# Minibinder mutations against a LytTR family DNA-binding domain

The target is a LytTR family DNA-binding domain-containing protein from Lacihabitans.

Target sequence: MKQPKILLETQPEMIRHLRADSNYTILFLTDGKRLISGYSLNVFQKLFDDQEFLRINRSNIVHKTFIAEIKLSKSVDSIRLLNNTEIQIPRRRRVEVLEAFSNY

Starting binder: MSEEEERFLREALEILRRKGVRSPAEIARAFIRAYAMARGEEEVAVVSPKFFRRLVELLRRSDDPDEVIEELKEYYEEREQ

Predicted starting complex, target first:
């Protein structure tokens, strides 16, 4: 399986969050450092273990251990990360995202 | 939790059953939302991922509303400490 060079040098356990930003994917590491990749979130999603990482929306993949809270509202559900970042769960992905917590 | 709140939750379970909601995660979401509404906290219900998983697992093995209500009561009582 081909994979981004960055993953050959960085263990997935060191990645807490991946965010799409225009033409780039930014990898946020547990030590506070950031790495940049030209590969899309779709590429990373195919390579990551679903038991460890969760695709929340078009722009965000999060390591499950970095999720602090699930917020359930009348309109849109969201998650809050340990750094207080909030990421909305699109309605079309709600069931899939919420079911992923039962597999953790 | 008052008797009125428990009756509210039992009615919510009956509505879900009639609508044919089968996903344990969707049922868990609906219960947490209903419990929040019963307590007057209507806009956002907040739970930990660990508790959400625990509730989903309970719903996979049990159809007894009393077990689900007890899990919700225990979780929120712990948070109020």
């Amino acid at each position: 399986m081909k994979q981004p060079k960055i993953l050959l040098e960085t263990q997935p356990e060191m990645i807490r969050h991946l965010r799409a930003d225009s033409n780039y994917t930014i990898l946020f590491l547990t030590d506070g450092k950031r790495l940049i990749s030209g590969y899309s979130l779709n590429v990373f999603q195919k390579l990551f273990d679903d038991q460890e990482f969760l695709r929340i929306n078009r722009s965000n993949i999060v390591h499950k251990t970095f999720i602090a809270e699930i917020k359930l509202s009348k309109s849109v559900d969201s998650i809050r990360l340990l750094n207080n970042t909030e990421i909305q769960i699109p309605r079309r992905r709600r069931v899939e995202v919420l079911e992923a917590f039962s597999n953790y | 939790m008052s008797e009125e709140e428990e009756r509210f939750l039992r009615e919510a379970l009956e509505i879900l059953r009639r609508k044919g909601v089968r996903s344990p995660a969707e049922i868990a979401r609906a219960f947490i939302r209903a419990y929040a509404m019963a307590r007057g906290e209507e806009e956002v219900a907040v739970v930990s991922p660990k508790f959400f998983r625990r509730l989903v697992e309970l719903l996979r093995r049990s159809d007894d509303p009393d077990e689900v209500i007890e899990e919700l009561k225990e979780y929120y009582e712990e948070r109020e400490q």

All structures and outcomes here are computed predictions, and none has been confirmed by experiment.

## Ile32Leu and Arg53Asn

With Ile32Leu and Arg53Asn, the binder ranks about level with the starting design, which remains the baseline. Leu32 still touches target Leu72. Asn53, in the binder's third helix, stays against target Phe101, Ser102 and Tyr104 but lacks arginine's hydrogen bond to the Tyr104 backbone. Binder Glu26 also loses its salt bridge to target Arg94, so both polar links appear dispensable here.

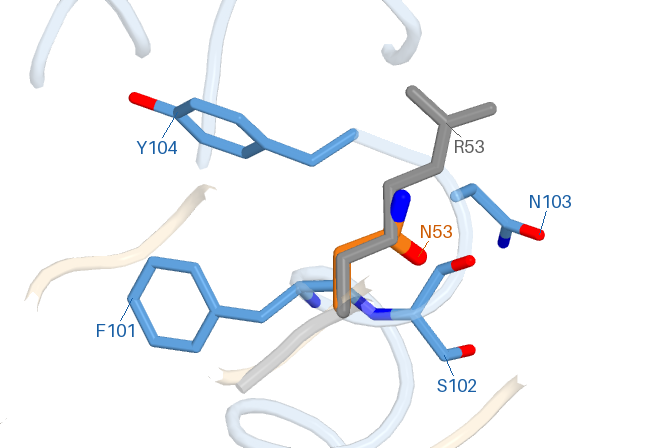
Arg53Asn near target Phe101, Ser102 and Tyr104, with the old side chain gray, the new one orange and target residues blue. In every panel, a dashed line is a polar contact in that particular model; the description keeps to bonds found in a majority of the models.

## Glu26Asp, Ala45Gly and Glu57Gln

Glu26Asp, Ala45Gly and Glu57Gln together score below the baseline. The shorter Asp26 keeps the salt bridge to target Arg94 but no longer reaches Val95, while Gln57 gains a hydrogen bond to the target's Ser102 backbone. Gly45 preserves the backbone pairing with target Leu72, though glycine's flexibility may loosen the binder's strand.

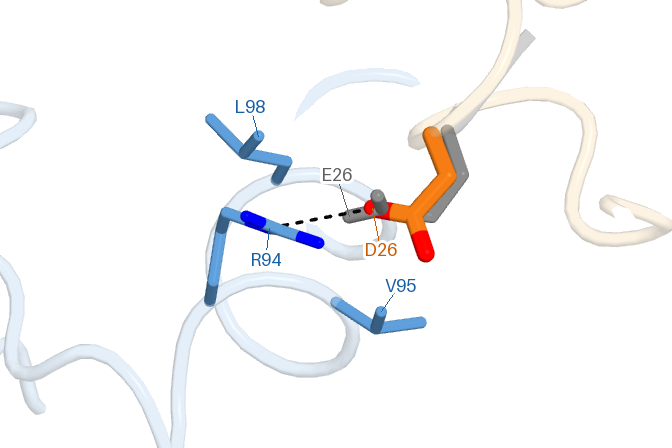
Glu26Asp beside target Arg94, Val95 and Leu98.

## Arg29Lys, Glu43Arg and Phe52Met

Combining Arg29Lys, Glu43Arg and Phe52Met gives a far poorer predicted binder, with no reliable placement on the target. In the baseline, Arg29 of the second helix forms a salt bridge with target Asp77, hydrogen-bonds to the Ser73 backbone and lies against Leu72, Arg94 and Leu98. Binder Phe52 covers target Ile70 and Leu98, whereas Glu43 is peripheral. Disturbing both well-connected residues may explain the drop.

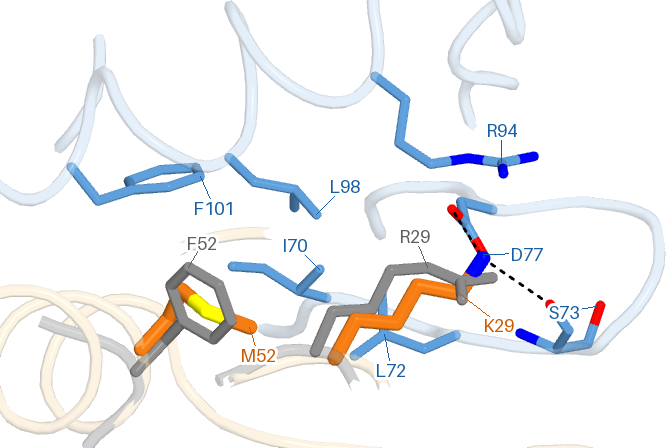
Arg29Lys and Phe52Met among target Ile70, Leu72, Asp77 and Leu98.

## Arg29Tyr and Arg53Met

Arg29Tyr with Arg53Met ranks far worse, and the complex is too uncertain to interpret. Tyrosine cannot form a salt bridge with target Asp77. Since position 53 has already tolerated asparagine, position 29 is the likelier cause.

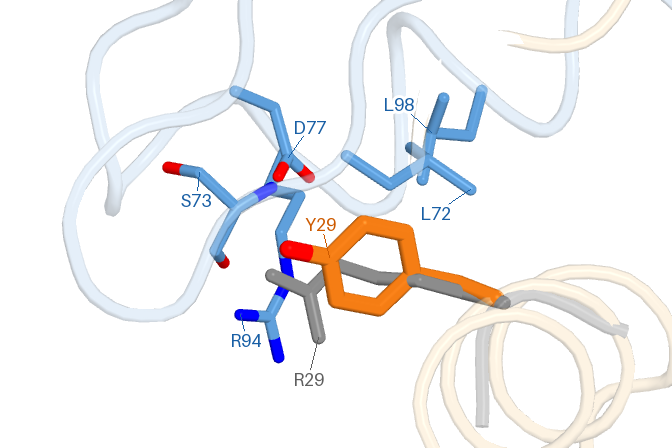
Arg29Tyr overlaid on the baseline pose, near target Leu72, Asp77 and Arg94.

## Arg29Asn and Pro49Ser

The pair Arg29Asn and Pro49Ser is strongly disfavored by the calculation, which finds no dependable binding mode. Asparagine lacks arginine's reach and charge. Serine puts a small polar group where Pro49, in the third helix, meets target Ile67, Ala68, Ile70 and Phe101, a nonpolar patch.

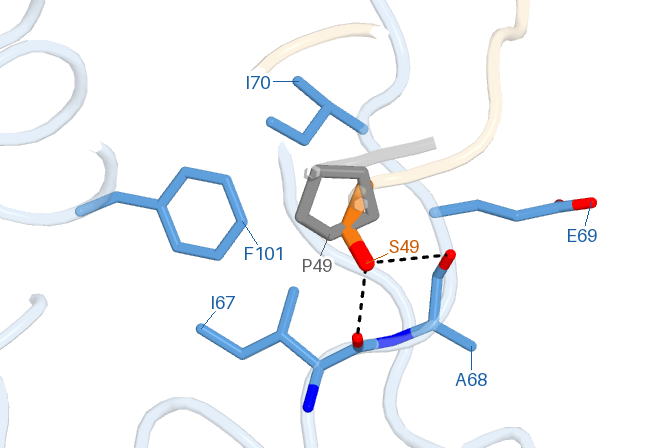
Pro49Ser facing target Ile67, Ala68, Ile70 and Phe101.

## Ala25Leu, Arg33Gly and Val44Met

Ala25Leu, Arg33Gly and Val44Met score far below the baseline, leaving the binder's position unresolved. Ala25 sits against target Leu98 and Glu99, where leucine may crowd. Glycine removes the side chain touching target Leu72, Ser73 and Lys74 and could destabilize the second helix. Methionine's effect beside target Lys71 is unknown.

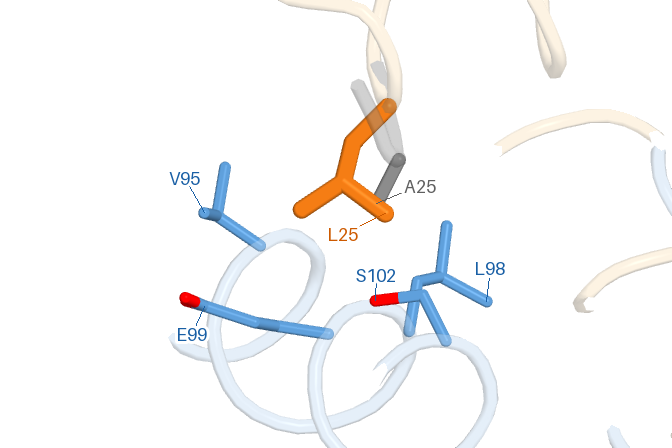
Ala25Leu next to target Leu98 and Glu99.

## Arg33Leu and Val46Thr

Arg33Leu plus Val46Thr ranks better and becomes the baseline. Leu33 keeps contact with target Leu72 and Ser73, while removing a positive charge from beside Lys74. Thr46, branched like valine and suited to a strand, retains target Lys71 but leaves Glu69. Binder Pro49 also loses target Ile70. Relief of charge repulsion could explain the gain, although neither mutation is tested alone.

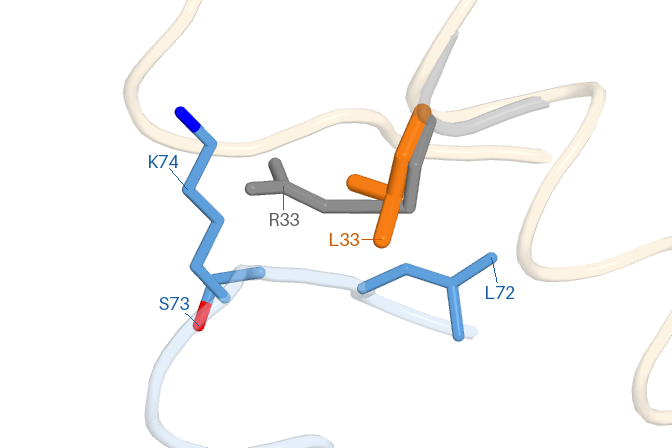
Arg33Leu alongside target Leu72, Ser73 and Lys74.

## Thr46Glu and Phe52Tyr

Thr46Glu and Phe52Tyr make a poorer predicted binder. Glu46 still touches target Lys71 but brings negative charge close to Glu69 and Glu86. Tyr52 keeps target Ile70 and Leu98 yet loses Phe101, which Phe52 reaches in this baseline. Repulsion or a hydroxyl in nonpolar surroundings may outweigh a new backbone hydrogen bond from binder Val47 to target Glu69.

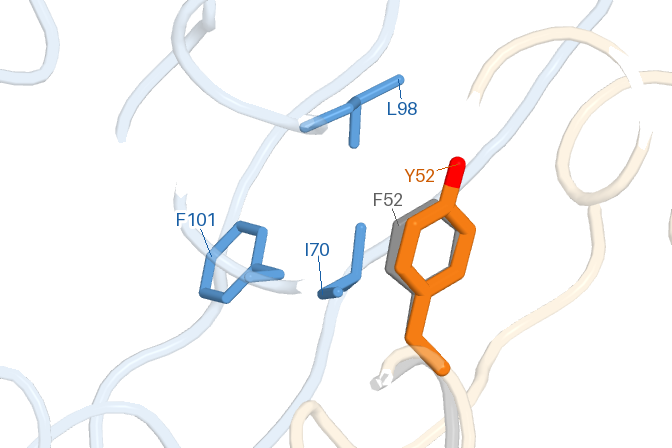
Phe52Tyr among target Ile70, Leu98 and Phe101.

## Leu33Ala, Val44Ala and Val56His

Together, Leu33Ala, Val44Ala and Val56His rank far worse. Ala33 loses steady contact with the target, giving up Leu72 and Ser73. Ala44 adds a contact with target Ser73, and His56 hydrogen-bonds to target Glu99. These additions apparently cannot replace the lost nonpolar packing, though histidine may carry its own cost.

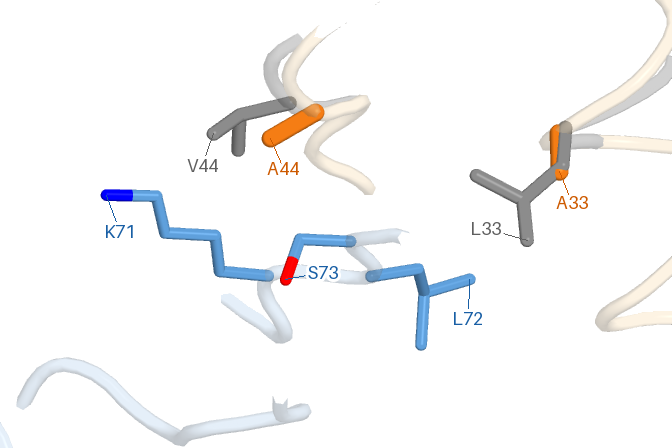
Val44Ala and Leu33Ala around target Lys71, Leu72 and Ser73.

## Arg29Lys and Ser48Pro

Arg29Lys paired with Ser48Pro scores below the baseline. Lysine retains the salt bridge to target Asp77 and the hydrogen bond to the Ser73 backbone, but stops packing against Arg94 and Leu98. This suggests that arginine's broad, flat tip matters as well as its charge. Pro48 only grazes the target but could strain the binder's strand.

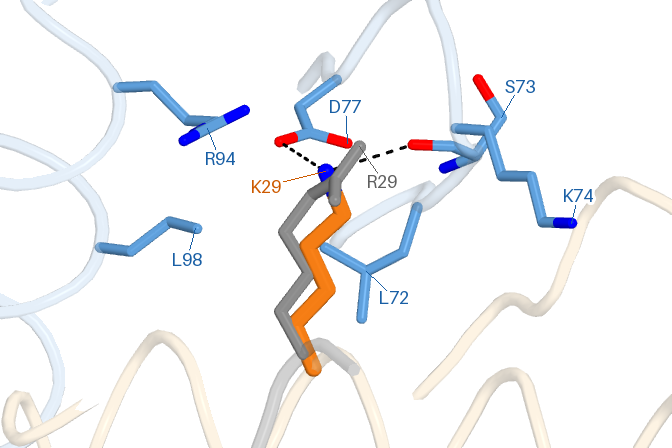
Arg29Lys near target Ser73, Asp77, Arg94 and Leu98.

## Arg29His and Ile32Val

With Arg29His and Ile32Val, the variant is heavily disfavored. His29 touches target Leu72, Arg94 and Leu98, but offers Asp77 only a hydrogen bond and loses the link to the Ser73 backbone. Val32 still meets target Leu72. Histidine thus keeps the packing that lysine loses, while neither reproduces everything arginine does.

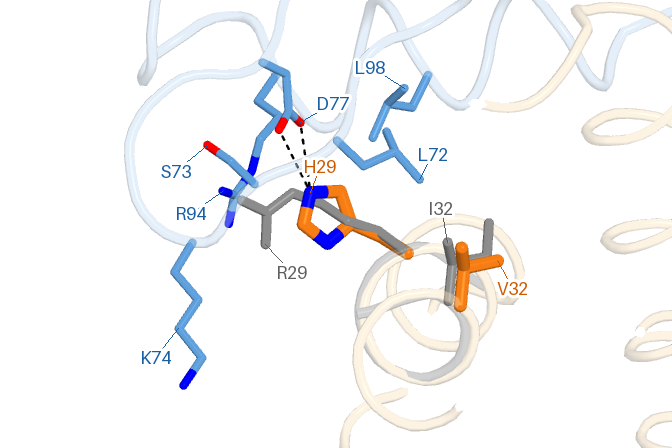
Arg29His and Ile32Val near target Leu72, Ser73 and Asp77.

## Ala25Asp, Leu33Phe and Thr46Val

Ala25Asp, Leu33Phe and Thr46Val yield a much poorer predicted binder with no trustworthy docked structure. Valine merely restores the starting residue, so suspicion falls on the others. Asp25 would put negative charge beside target Glu99 and Leu98, and Phe33 may be too bulky beside target Leu72.

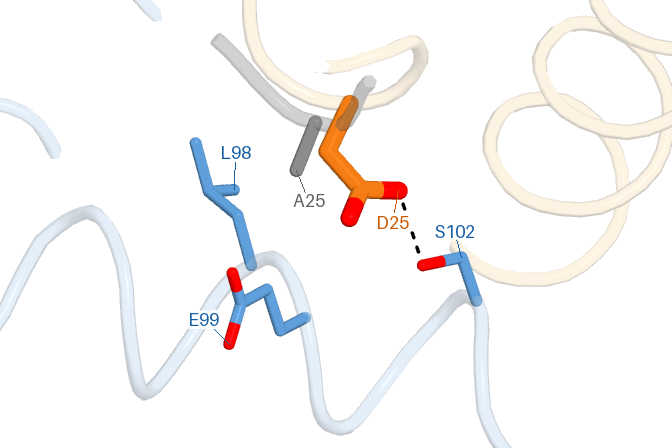
Ala25Asp by target Leu98, Glu99 and Ser102.

## Val47Glu and Val56Arg

Val47Glu with Val56Arg scores far below the baseline, and the binder cannot be placed with confidence. Val47 pairs its backbone with target Ile70, and glutamate favors strands less than valine does. Arg56 puts a long, charged side chain where valine rests against target Ser102. Either could be responsible.

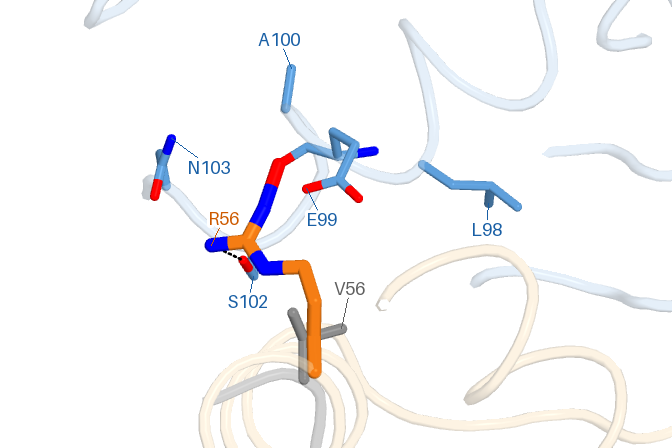
Val56Arg near target Glu99, Ser102 and Asn103.

## Glu43Thr and Ala45Leu

Glu43Thr and Ala45Leu rank far worse. Thr43 remains peripheral and Leu45 keeps the backbone hydrogen bond with target Leu72. Binder Met37 and Val47 even gain packing against target Lys74 and Ile70, respectively. The contacts do not explain this result.

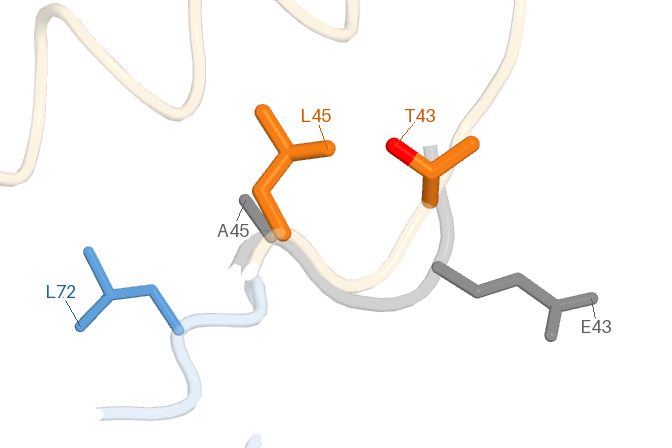
Ala45Leu and Glu43Thr beside target Leu72.

## Glu26Val, Pro49Arg and Glu57Tyr

The calculation, given Glu26Val, Pro49Arg and Glu57Tyr, disfavors the variant. Val26 keeps target Val95 but forfeits the Arg94 salt bridge, and Tyr57 makes no lasting contact. Arg49 gains hydrogen bonds to the target backbone at Lys64 and Ala68, while lying against Ile67, Phe101 and Tyr104. Placing charge on that largely nonpolar patch may offset those bonds.

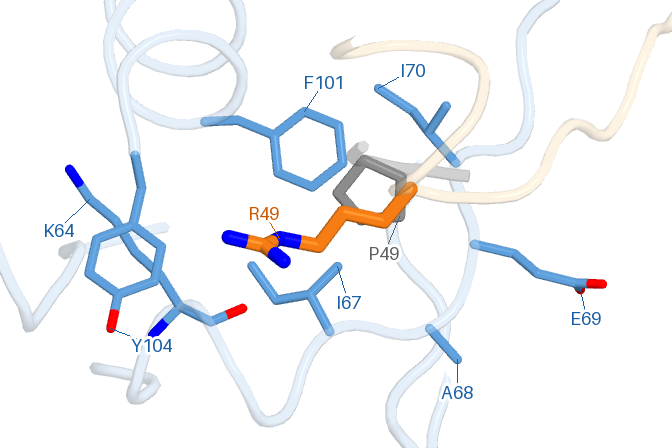
Pro49Arg near target Lys64, Ile67, Ala68, Phe101 and Tyr104.

## Ala25Tyr and Arg53Trp

Ala25Tyr and Arg53Trp score below the baseline. Tyr25 reaches only the target residues alanine already touches, and Trp53 exchanges target Tyr104 for Phe101. Binder Ser23 loses its hydrogen bond to target Glu99, and binder Val56 leaves target Ser102, suggesting that the large rings push their neighbors away.

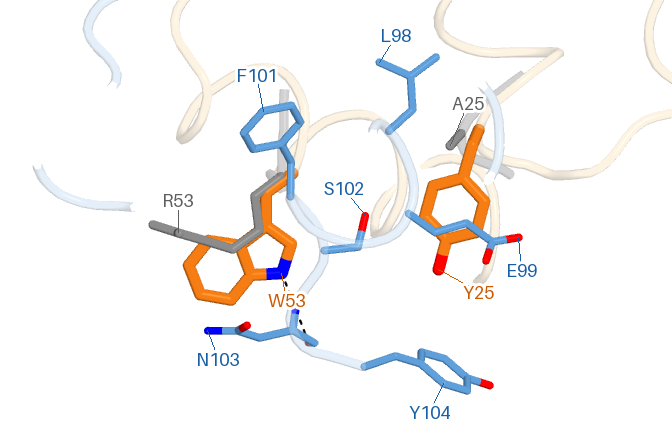
Arg53Trp and Ala25Tyr along target Leu98, Glu99, Phe101 and Ser102.

## Ala25Met and Glu26Ala

Ala25Met combined with Glu26Ala ranks worse. Met25 extends to target Val95, but Ala26 abandons both Val95 and the Arg94 salt bridge. Binder Arg29 also packs less closely against target Asp77. The longer side chain at 25 apparently does not compensate.

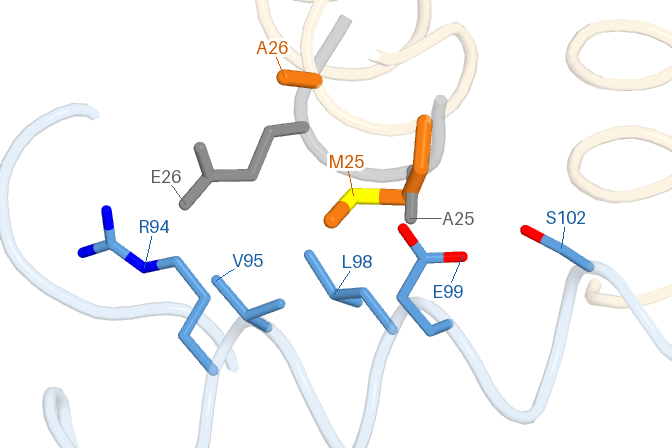
Ala25Met and Glu26Ala facing target Arg94, Val95 and Leu98.

## Ile15Ala, Pro49Val and Val56Leu

Ile15Ala, Pro49Val and Val56Leu score above the baseline and are carried forward. Val49 keeps target Ile67, Ala68 and Phe101 and adds Glu69 and Tyr104. Unlike proline, it has a backbone NH, and it gains a backbone hydrogen bond with target Ala68. Leu56 reaches target Phe101 as well as Ser102, while position 15 stays off the interface. Fuller coverage of Phe101 plausibly helps, though the credit cannot be divided.

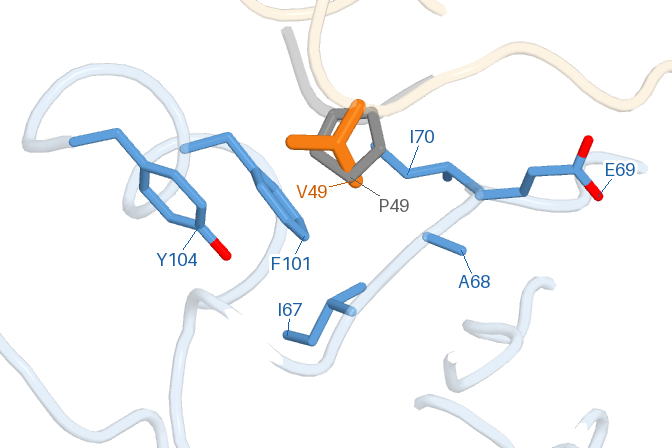
Pro49Val among target Ile67, Ala68, Glu69, Phe101 and Tyr104.

## What the predictions favor

The best design carries Ile15Ala, Arg33Leu, Val46Thr, Pro49Val and Val56Leu. It ranks far better than the start, with a confidently predicted interface.

Final binder: MSEEEERFLREALEALRRKGVRSPAEIARAFILAYAMARGEEEVATVSVKFFRRLLELLRRSDDPDEVIEELKEYYEEREQ

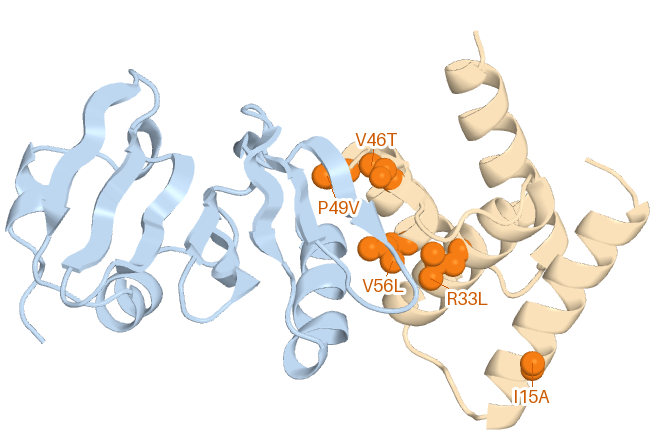
The final complex, with the target pale blue, the binder pale orange and side chains that differ from the start as orange spheres.

The predictions favor a binder that pairs with the target's strand and covers the neighboring nonpolar surface. Binder Ala45, Val47 and Val49 supply backbone hydrogen bonds to target Leu72, Ile70 and Ala68. Around them, the preferred side chains are hydrophobic: Ile32 and Leu33 against target Leu72, Phe52 against target Ile70, Leu98 and Phe101, and Val49 and Leu56 around target Phe101.

Arginine is favored at binder position 29, where it combines packing with a salt bridge to target Asp77. Every variant replacing it ranks worse. Position 25 appears best kept small and position 46 uncharged, while 53 can accept asparagine.

The calculations argue against acidic residues near target Glu69 or Glu99, bulk at binder position 25 or 45, very small residues at 33, and polar or charged side chains at 49, 52 or 56. Because every variant combines mutations, these preferences remain inferences.